An isoleucine on one of the target's helices, right beside an aspartate, sat in a cradle of side chains from the starting nanobody. The target was a DUF1652 domain-containing protein from Pseudomonas, possibly just one domain of it. Every structure and binding effect described here was a computational prediction, not a measurement.

Target: MRNRVERMSLCSYVQAFFPMNFDVTLDRSDVNPDHRVLTVRDAVTHNTAVYEGPLLAIIDICSMGDIAARMCSQLAEQATGPRKSHLEMRQRA

Starting nanobody: DVQLVESGGGLVQPGGSLRLSCAASGRPVSDLINGWFRQAPGKAREFVVAINRGGRTSDAVSLEGRFTISRDNAKNTVYLQINSLRPEDTAVYYCASVIPYEDDDDEDNLDYVYWGQGTLVTVSS

The predicted pose of the binder on its target:
């Protein structure tokens, strides 16, 4: 037994790193055949994060965990964060 | 070729702790990237925590740091320490491993994640 040759698609594997309400797509890079383009869209806010990197970084469970944490942080920040801080420079006074 | 066997699951009370073991064979765990996933009944499998060959860890943010991975190279075993157990932690826990440099030119090995058969953790009063 058993090298489990797993029929789980790479996209299904990557989906395990994100909440179920995030839409995950994974494409090959036309420029670099060893790279993949990971696109994650928050279905509630419609904000999108994109990562491009080597396939080995995505297959690496630890690296993929870090990538996912970064992308989720980016999506959360786009929904709530730094734009409000910049807008505090309003000319009300 | 890597075989993974989880153990240590069982029934525990909320607030308790549990340590799961993943005995590896076929390769030293020091050559592997190791992780833990879990699957609650009726839900998709989800990432919990991973450790790379250098010992650096990554964990799912939603789990609030209650899950710690470690490795004992002499016993060729990977561990998952689960603290402050909650009913929503009830799931089958799977050990997973990746061999980043197993093959020379075979593209199939780049899609390989090795899985154990899982160990059930039930959190109930």
């Amino acid at each position: 037994m058993r090298n489990r040759v797993e029929r789980m698609s790479l996209c299904s594997y990557v989906q395990a790193f994100f909440p179920m309400n995030f839409d995950v797509t994974l494409d090959r890079s036309d420029v670099n055949p060893d790279h993949r383009v990971l696109t994650v869209r928050d279905a509630v806010t419609h904000n999108t994060a994109v990562y491009e990197g080597p396939l080995l970084a995505i297959i690496d469970i630890c690296s993929m965990g870090d990538i996912a944490a970064r992308m989720c942080s980016q999506l959360a920040e786009q929904a709530t964060g730094p734009r409000k801080s910049h807008l505090e420079m309003r000319q009300r006074a | 070729d890597v075989q993974l066997v989880e153990s240590g699951g069982g029934l525990v009370q909320p607030g308790g702790s549990l340590r799961l073991s993943c005995a590896a064979s076929g390769r030293p765990v020091s050559d592997l990237i190791n992780g833990w996933f879990r699957q609650a009944p009726g839900k998709a499998r989800e990432f919990v925590v991973a450790i790379n060959r250098g010992g650096r860890t990554s964990d799912a943010v939603s789990l609030e740091g209650r899950f710690t991975i470690s490795r004992d190279n002499a016993k060729n075993t990977v561990y998952l320490q689960i603290n402050s157990l909650r009913p929503e932690d009830t799931a089958v826990y799977y050990c997973a491993s990746v061999i980043p440099y197993e093959d020379d030119d075979d593209e199939d090995n780049l899609d390989y994640v090795y899985w154990g058969q899982g160990t059930l953790v039930t959190v109930s009063s």

Numbering runs sequentially along each chain rather than by an antibody scheme. That isoleucine, target I61, met binder I33 in CDR1, A50 in CDR2, V98 in CDR3, and framework F37 and F47. Nearby, CDR2 reached target C62 and D66, while CDR3 touched V5, Y13, L55 and I59. Each variant was built on the running best, initially this design.

## Variant 1: I33Y and G35V

Binder I33 packed against target D60 and I61, and G35 just grazed I61. The double variant's affinity was estimated to be far lower than that of the running best. No reliable pose emerged. The added bulk may have crowded I61, though neither mutation could be blamed alone.

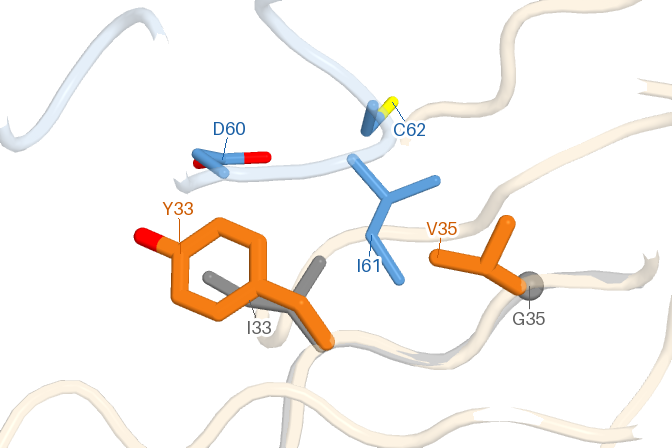
I33Y and G35V laid onto the earlier pose near target D60, I61 and C62, with old side chains gray, new ones orange and target residues blue. Dashes in these pictures mark polar contacts in a single prediction; the text goes by what most predictions agree on, which may be fewer bonds.

## Variant 2: I33D and E102S

An aspartate replaced binder I33 against target D60 and I61, and a serine replaced CDR3's E102, which had no steady contact. Predicted affinity turned out lower. D33 touched I61 and hydrogen-bonded to its backbone, but sat close to the like-charged D60. Binder F37 and F47 lost I61, and A50 lost C62. With S102 also making no lasting contact, charge repulsion was the likelier cause.

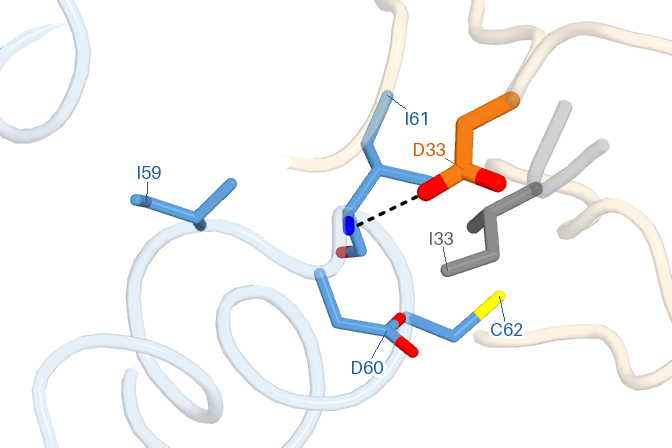
I33D beside target I59, D60, I61 and C62.

## Variant 3: N52Y

Binder N52, in CDR2, rested on target C62. With tyrosine there, modelled binding fell sharply. The complex could not be placed with confidence, so I could only suspect that the ring was too large for the space.

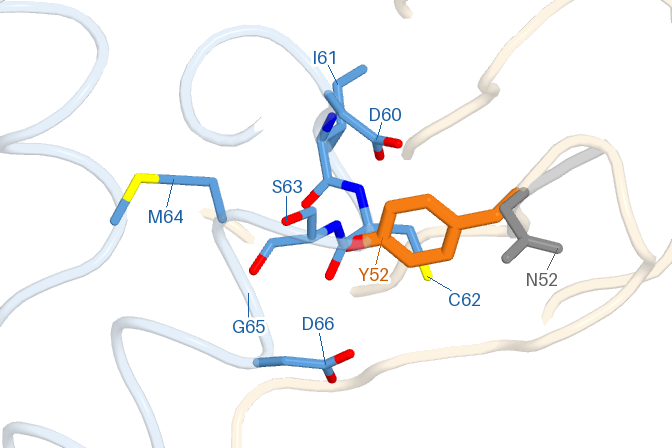
N52Y laid onto the earlier pose, along target D60 through D66.

## Variant 4: L110Y and D111L

In CDR3, binder L110 lay against target L55 and I59, while D111 brushed L10. Set against the running best, this variant was predicted to bind better, and both mutations were carried forward.

Y110 lay along the target strand at R7, M8 and S9. L111 made a backbone hydrogen bond with M8 and nestled among M8, L10, Y13 and I59. Elsewhere, binder N109 gained a backbone hydrogen bond with L10, D108 a salt bridge with R36, and V61 a contact with A69. Leucine plausibly suited this greasy patch better than a carboxylate, but the mutations shared the credit.

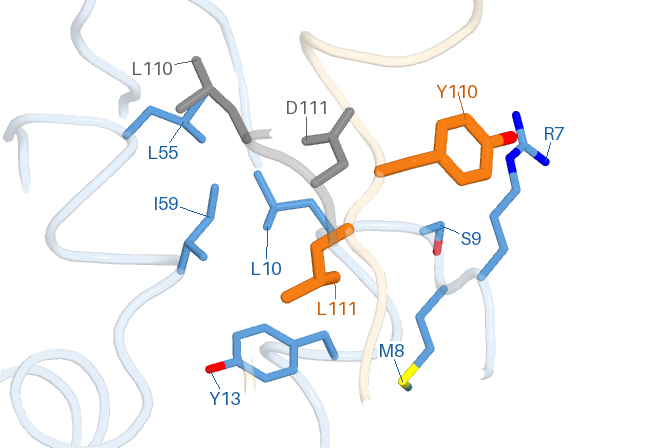
L110Y and D111L with target R7, M8, S9, L10, Y13, L55 and I59.

## Variant 5: S58K

Binder S58, in CDR2, packed against target C62 and G65 and hydrogen-bonded to the backbones of C62 and D66 and to the D66 side chain. The computed verdict on lysine was strongly detrimental. K58 formed a salt bridge with D66 but lost the serine's hydrogen bonds, and binder L111 stopped packing against M8. An ion pair apparently could not replace a small, well-placed hydroxyl.

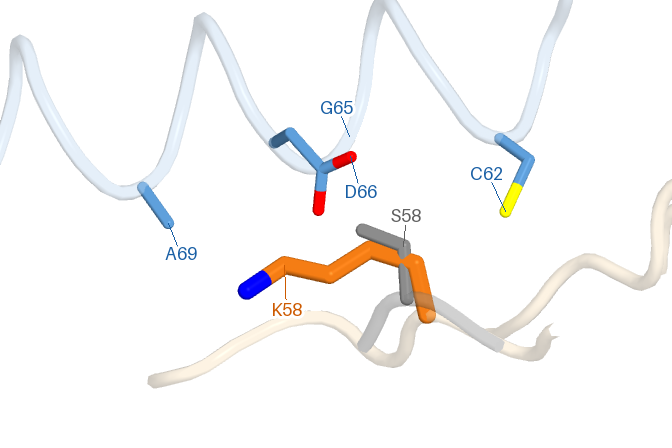
S58K with target C62, G65, D66 and A69.

## Variant 6: S58K and Y101L

Lysine again replaced the serine bonded to target C62 and D66, now alongside leucine at CDR3's Y101, which had no persistent contact. Affinity was estimated to be far below that of the running best. L101 reached target I59, but K58 made the same trade as before, and binder V61 lost A69. The new hydrophobic contact evidently did not compensate.

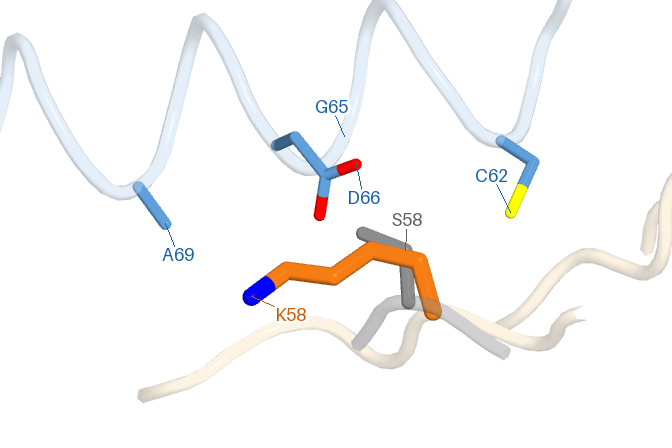
S58K near target C62, G65, D66 and A69.

## Variant 7: I33D and Y112T

Binder I33 sat on target D60 and I61, and CDR3's Y112 on V5 and R7. Predicted affinity after both mutations turned out much lower. D33 again approached D60, and T112 only skimmed V5 and E6. Binder N52 gained a hydrogen bond to D60, but F37 lost I61 and A50 lost C62. Either mutation could have contributed.

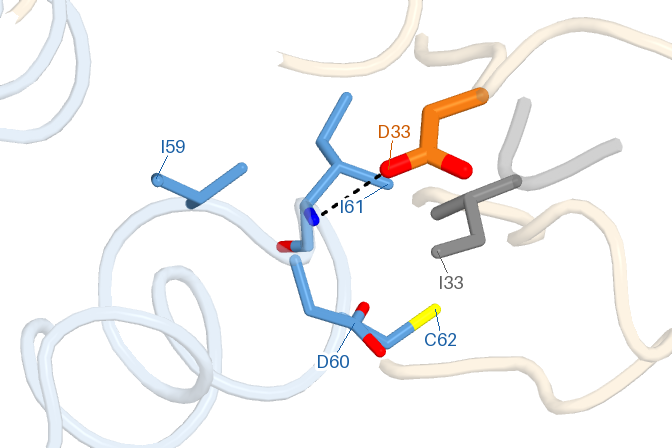
I33D with target I59, D60, I61 and C62.

## Variant 8: I33D

This time the isoleucine against target D60 and I61 was changed on its own. Modelled binding dropped steeply. Binder R56 picked up a salt bridge with D60 and a hydrogen bond to S63, yet F37 and F47 lost I61, and A50 lost C62. The aspartate alone thus sufficed, probably by repelling D60 and loosening the hydrophobic cradle.

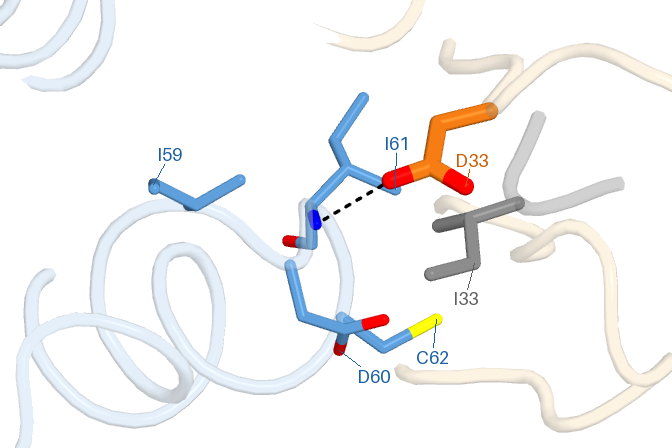
I33D next to target I59, D60, I61 and C62.

## Variant 9: V98I

Binder V98, at the base of CDR3, touched target I61. With isoleucine, the variant was predicted to bind worse than the running best. I98 kept I61 and reached Y13, and binder Y101 gained L56, while S58 lost G65. The extra methylene may have nudged a snug fit, although the contacts did not clearly explain the loss.

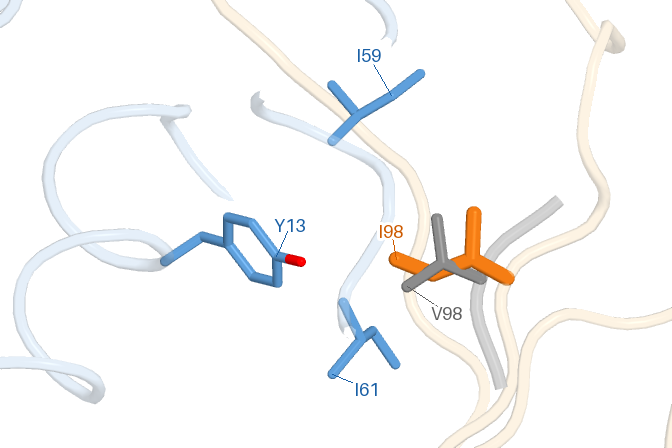
V98I with target Y13, I59 and I61.

## Variant 10: E107D

Binder E107, in CDR3, had only a glancing contact with target L55. The computed verdict on aspartate was beneficial, and this variant became the running best. D107 just brushed R7, while binder V113 gained packing against Y13. The shorter side chain may have let the loop settle, but its own contacts did not account for the gain.

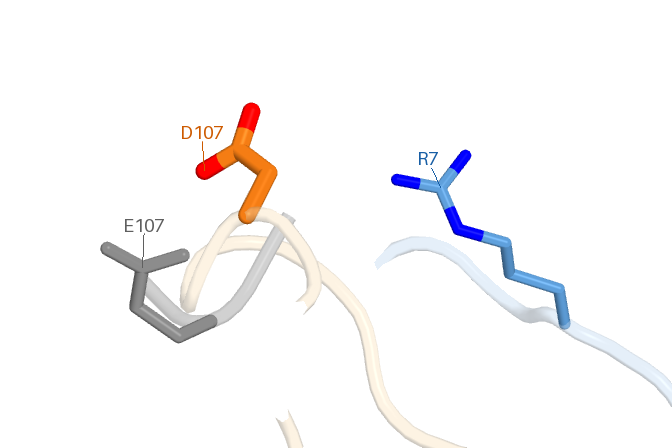
E107D near target R7.

## Variant 11: I33D

Binder I33, still against target D60 and I61, became aspartate in the updated background. Affinity was estimated to be far lower than that of the running best. Binder N52 and R56 found hydrogen bonds to D60 and S63, respectively, but the same F37, F47 and A50 contacts disappeared. Polar additions again seemed a poor exchange for packing around I61.

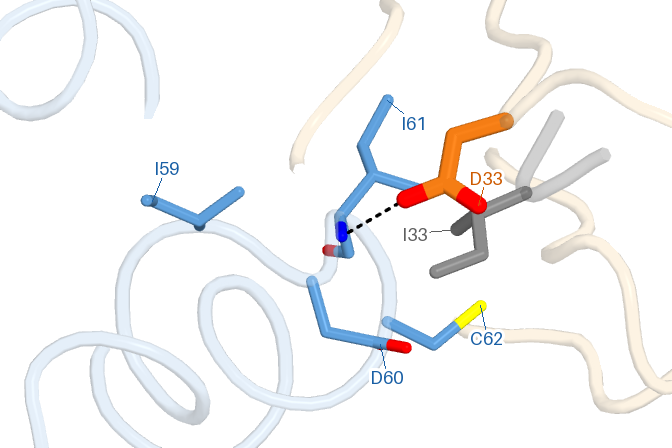
I33D alongside target I59, D60, I61 and C62.

## Variant 12: R56M and L111Y

CDR2's R56 formed a salt bridge with target D66, and binder L111 filled the patch of M8, L10, Y13 and I59. Predicted affinity following these mutations turned out much lower. No trustworthy pose was found, leaving the missing charge, the bulkier ring or both as possible causes.

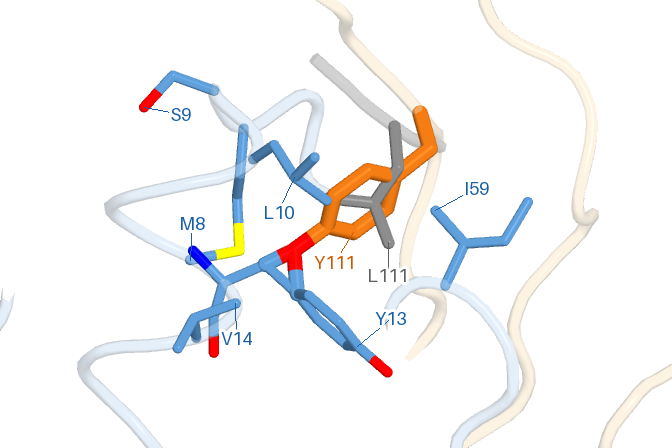
L111Y with target M8, S9, L10, Y13, V14 and I59.

## Variant 13: T57F and N109Y

Binder T57, in CDR2, lightly touched target C62 and D66, and N109 made a backbone hydrogen bond with L10. Modelled binding went down. F57 remained marginal and Y109 kept the backbone bond, so neither ring added real packing. Binder V113 lost Y13, perhaps reflecting a shift in CDR3 that I could not assign to either mutation.

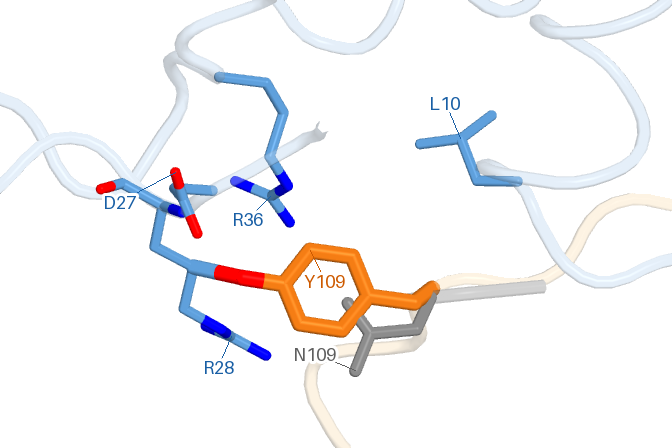
N109Y with target L10, D27, R28 and R36.

## Variant 14: N52R and L111F

Binder N52 touched target C62, while L111 packed among M8, L10, Y13 and I59. Against the running best, predicted binding was judged far worse. R52 kept C62 and added a salt bridge with D60 and a hydrogen bond to S63. F111 kept its backbone bond to M8 but stopped packing against it, and binder V113 lost Y13. The ring may have fitted poorly, though the arginine could also have been costly.

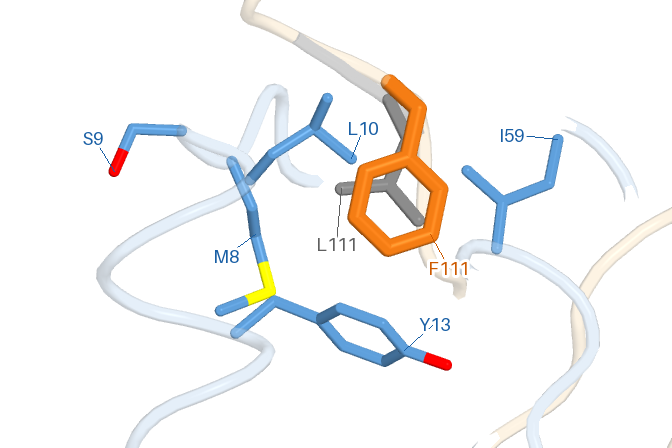
L111F with target M8, S9, L10, Y13 and I59.

## Variant 15: S58M

Methionine replaced the binder serine that hydrogen-bonded to target C62 and D66. The computed verdict was heavily detrimental. M58 packed against C62, G65 and D66 without hydrogen bonds, while binder R56 lost its salt bridge with D66 and V113 lost Y13. As with lysine, a long side chain seemed unable to do the hydroxyl's job.

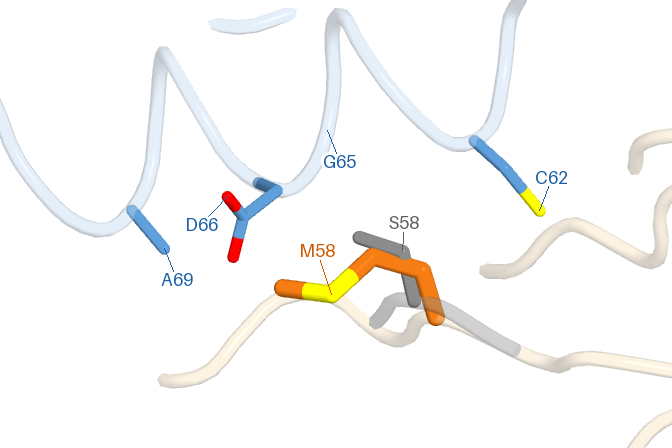
S58M with target C62, G65, D66 and A69.

## Variant 16: Y110A

Binder Y110 lay across target R7, M8 and S9. The alanine variant's affinity was estimated to be lower than that of the running best. A110 touched only R7. This suggested that the ring earned its place by covering the strand, though it did not show how much of variant 4's gain was the tyrosine's.

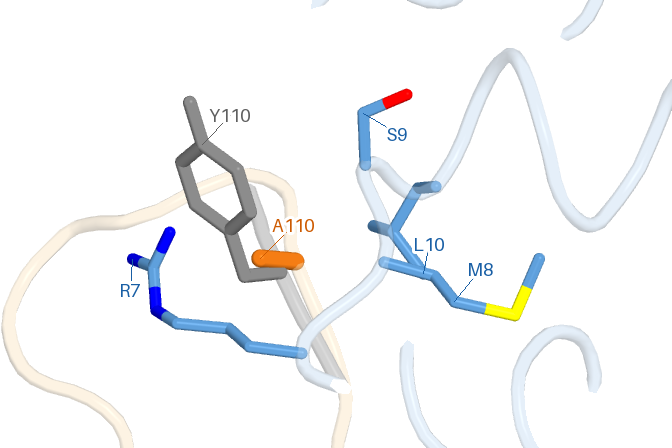
Y110A with target R7, M8, S9 and L10.

## Variant 17: N52F and D106P

Binder N52 rested on target C62, and CDR3's D106 had no stable contact. Predicted affinity turned out far lower. F52 touched both D60 and C62, while P106 still made no steady contact. A large residue at 52 was again suspect, but proline could also have constrained the loop unfavorably.

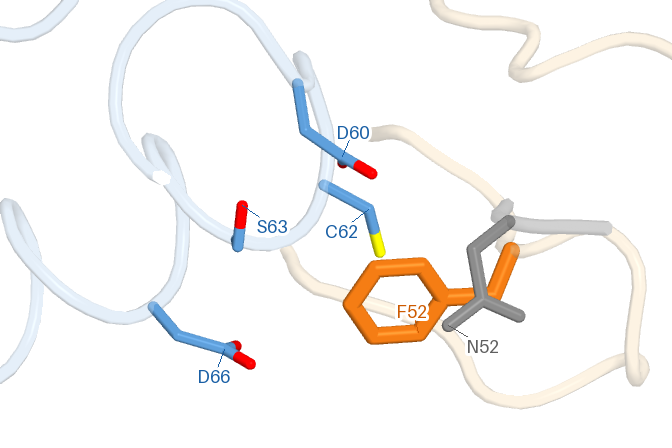
N52F with target D60, C62, S63 and D66.

## Variant 18: V98L

Leucine replaced binder V98 against target I61. Modelled binding fell markedly. L98 still touched I61, but binder V113 lost Y13. Together with V98I, this suggested room for valine and little more.

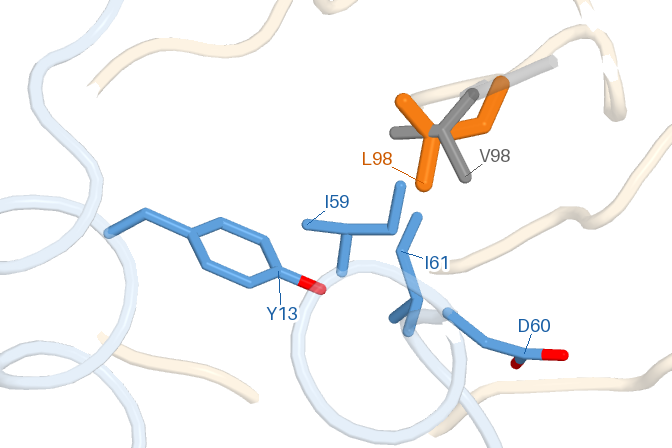
V98L with target Y13, I59, D60 and I61.

## What the target asked for

The best design was variant 10, carrying L110Y, D111L and E107D. It was predicted to bind far better than the start, with a confidently modelled interface.

Final nanobody: DVQLVESGGGLVQPGGSLRLSCAASGRPVSDLINGWFRQAPGKAREFVVAINRGGRTSDAVSLEGRFTISRDNAKNTVYLQINSLRPEDTAVYYCASVIPYEDDDDDDNYLYVYWGQGTLVTVSS

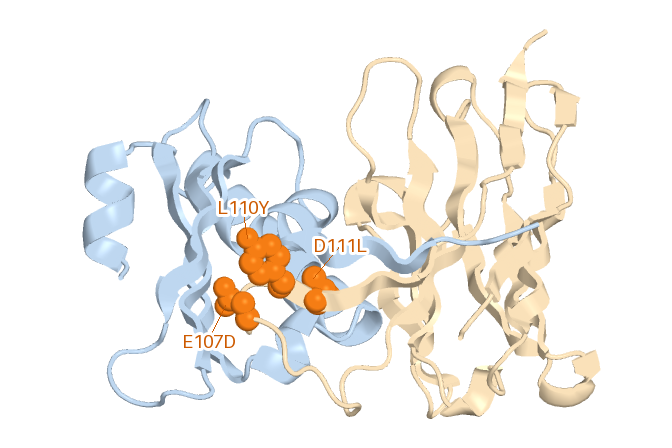
The final complex, with the target pale blue, the binder pale orange and the side chains that differ from the start as orange spheres.

The predictions favored a close hydrophobic cradle for target I61, with isoleucine at binder 33 and valine at 98, backed by F37, F47 and A50. Along the target's C62 to D66 stretch, they favored serine at 58 for its hydrogen bonds and the compact asparagine at 52, with R56 paired to D66.

They also favored CDR3 running along the target's N-terminal strand, with tyrosine at 110 covering R7 to S9, leucine at 111 among M8, L10, Y13 and I59, and aspartate over glutamate at 107. In the final model, binder N109, L111, V113 and W115 made backbone hydrogen bonds to target L10, M8, E6 and R4, respectively, and binder D108 paired with target R28 and R36.

The predictions argued against a negative charge at binder 33 beside target D60, and against larger side chains at 52, 58 and 98, even ones offering new contacts. Aromatics at 111 also looked unpromising, though they were only tried alongside other mutations.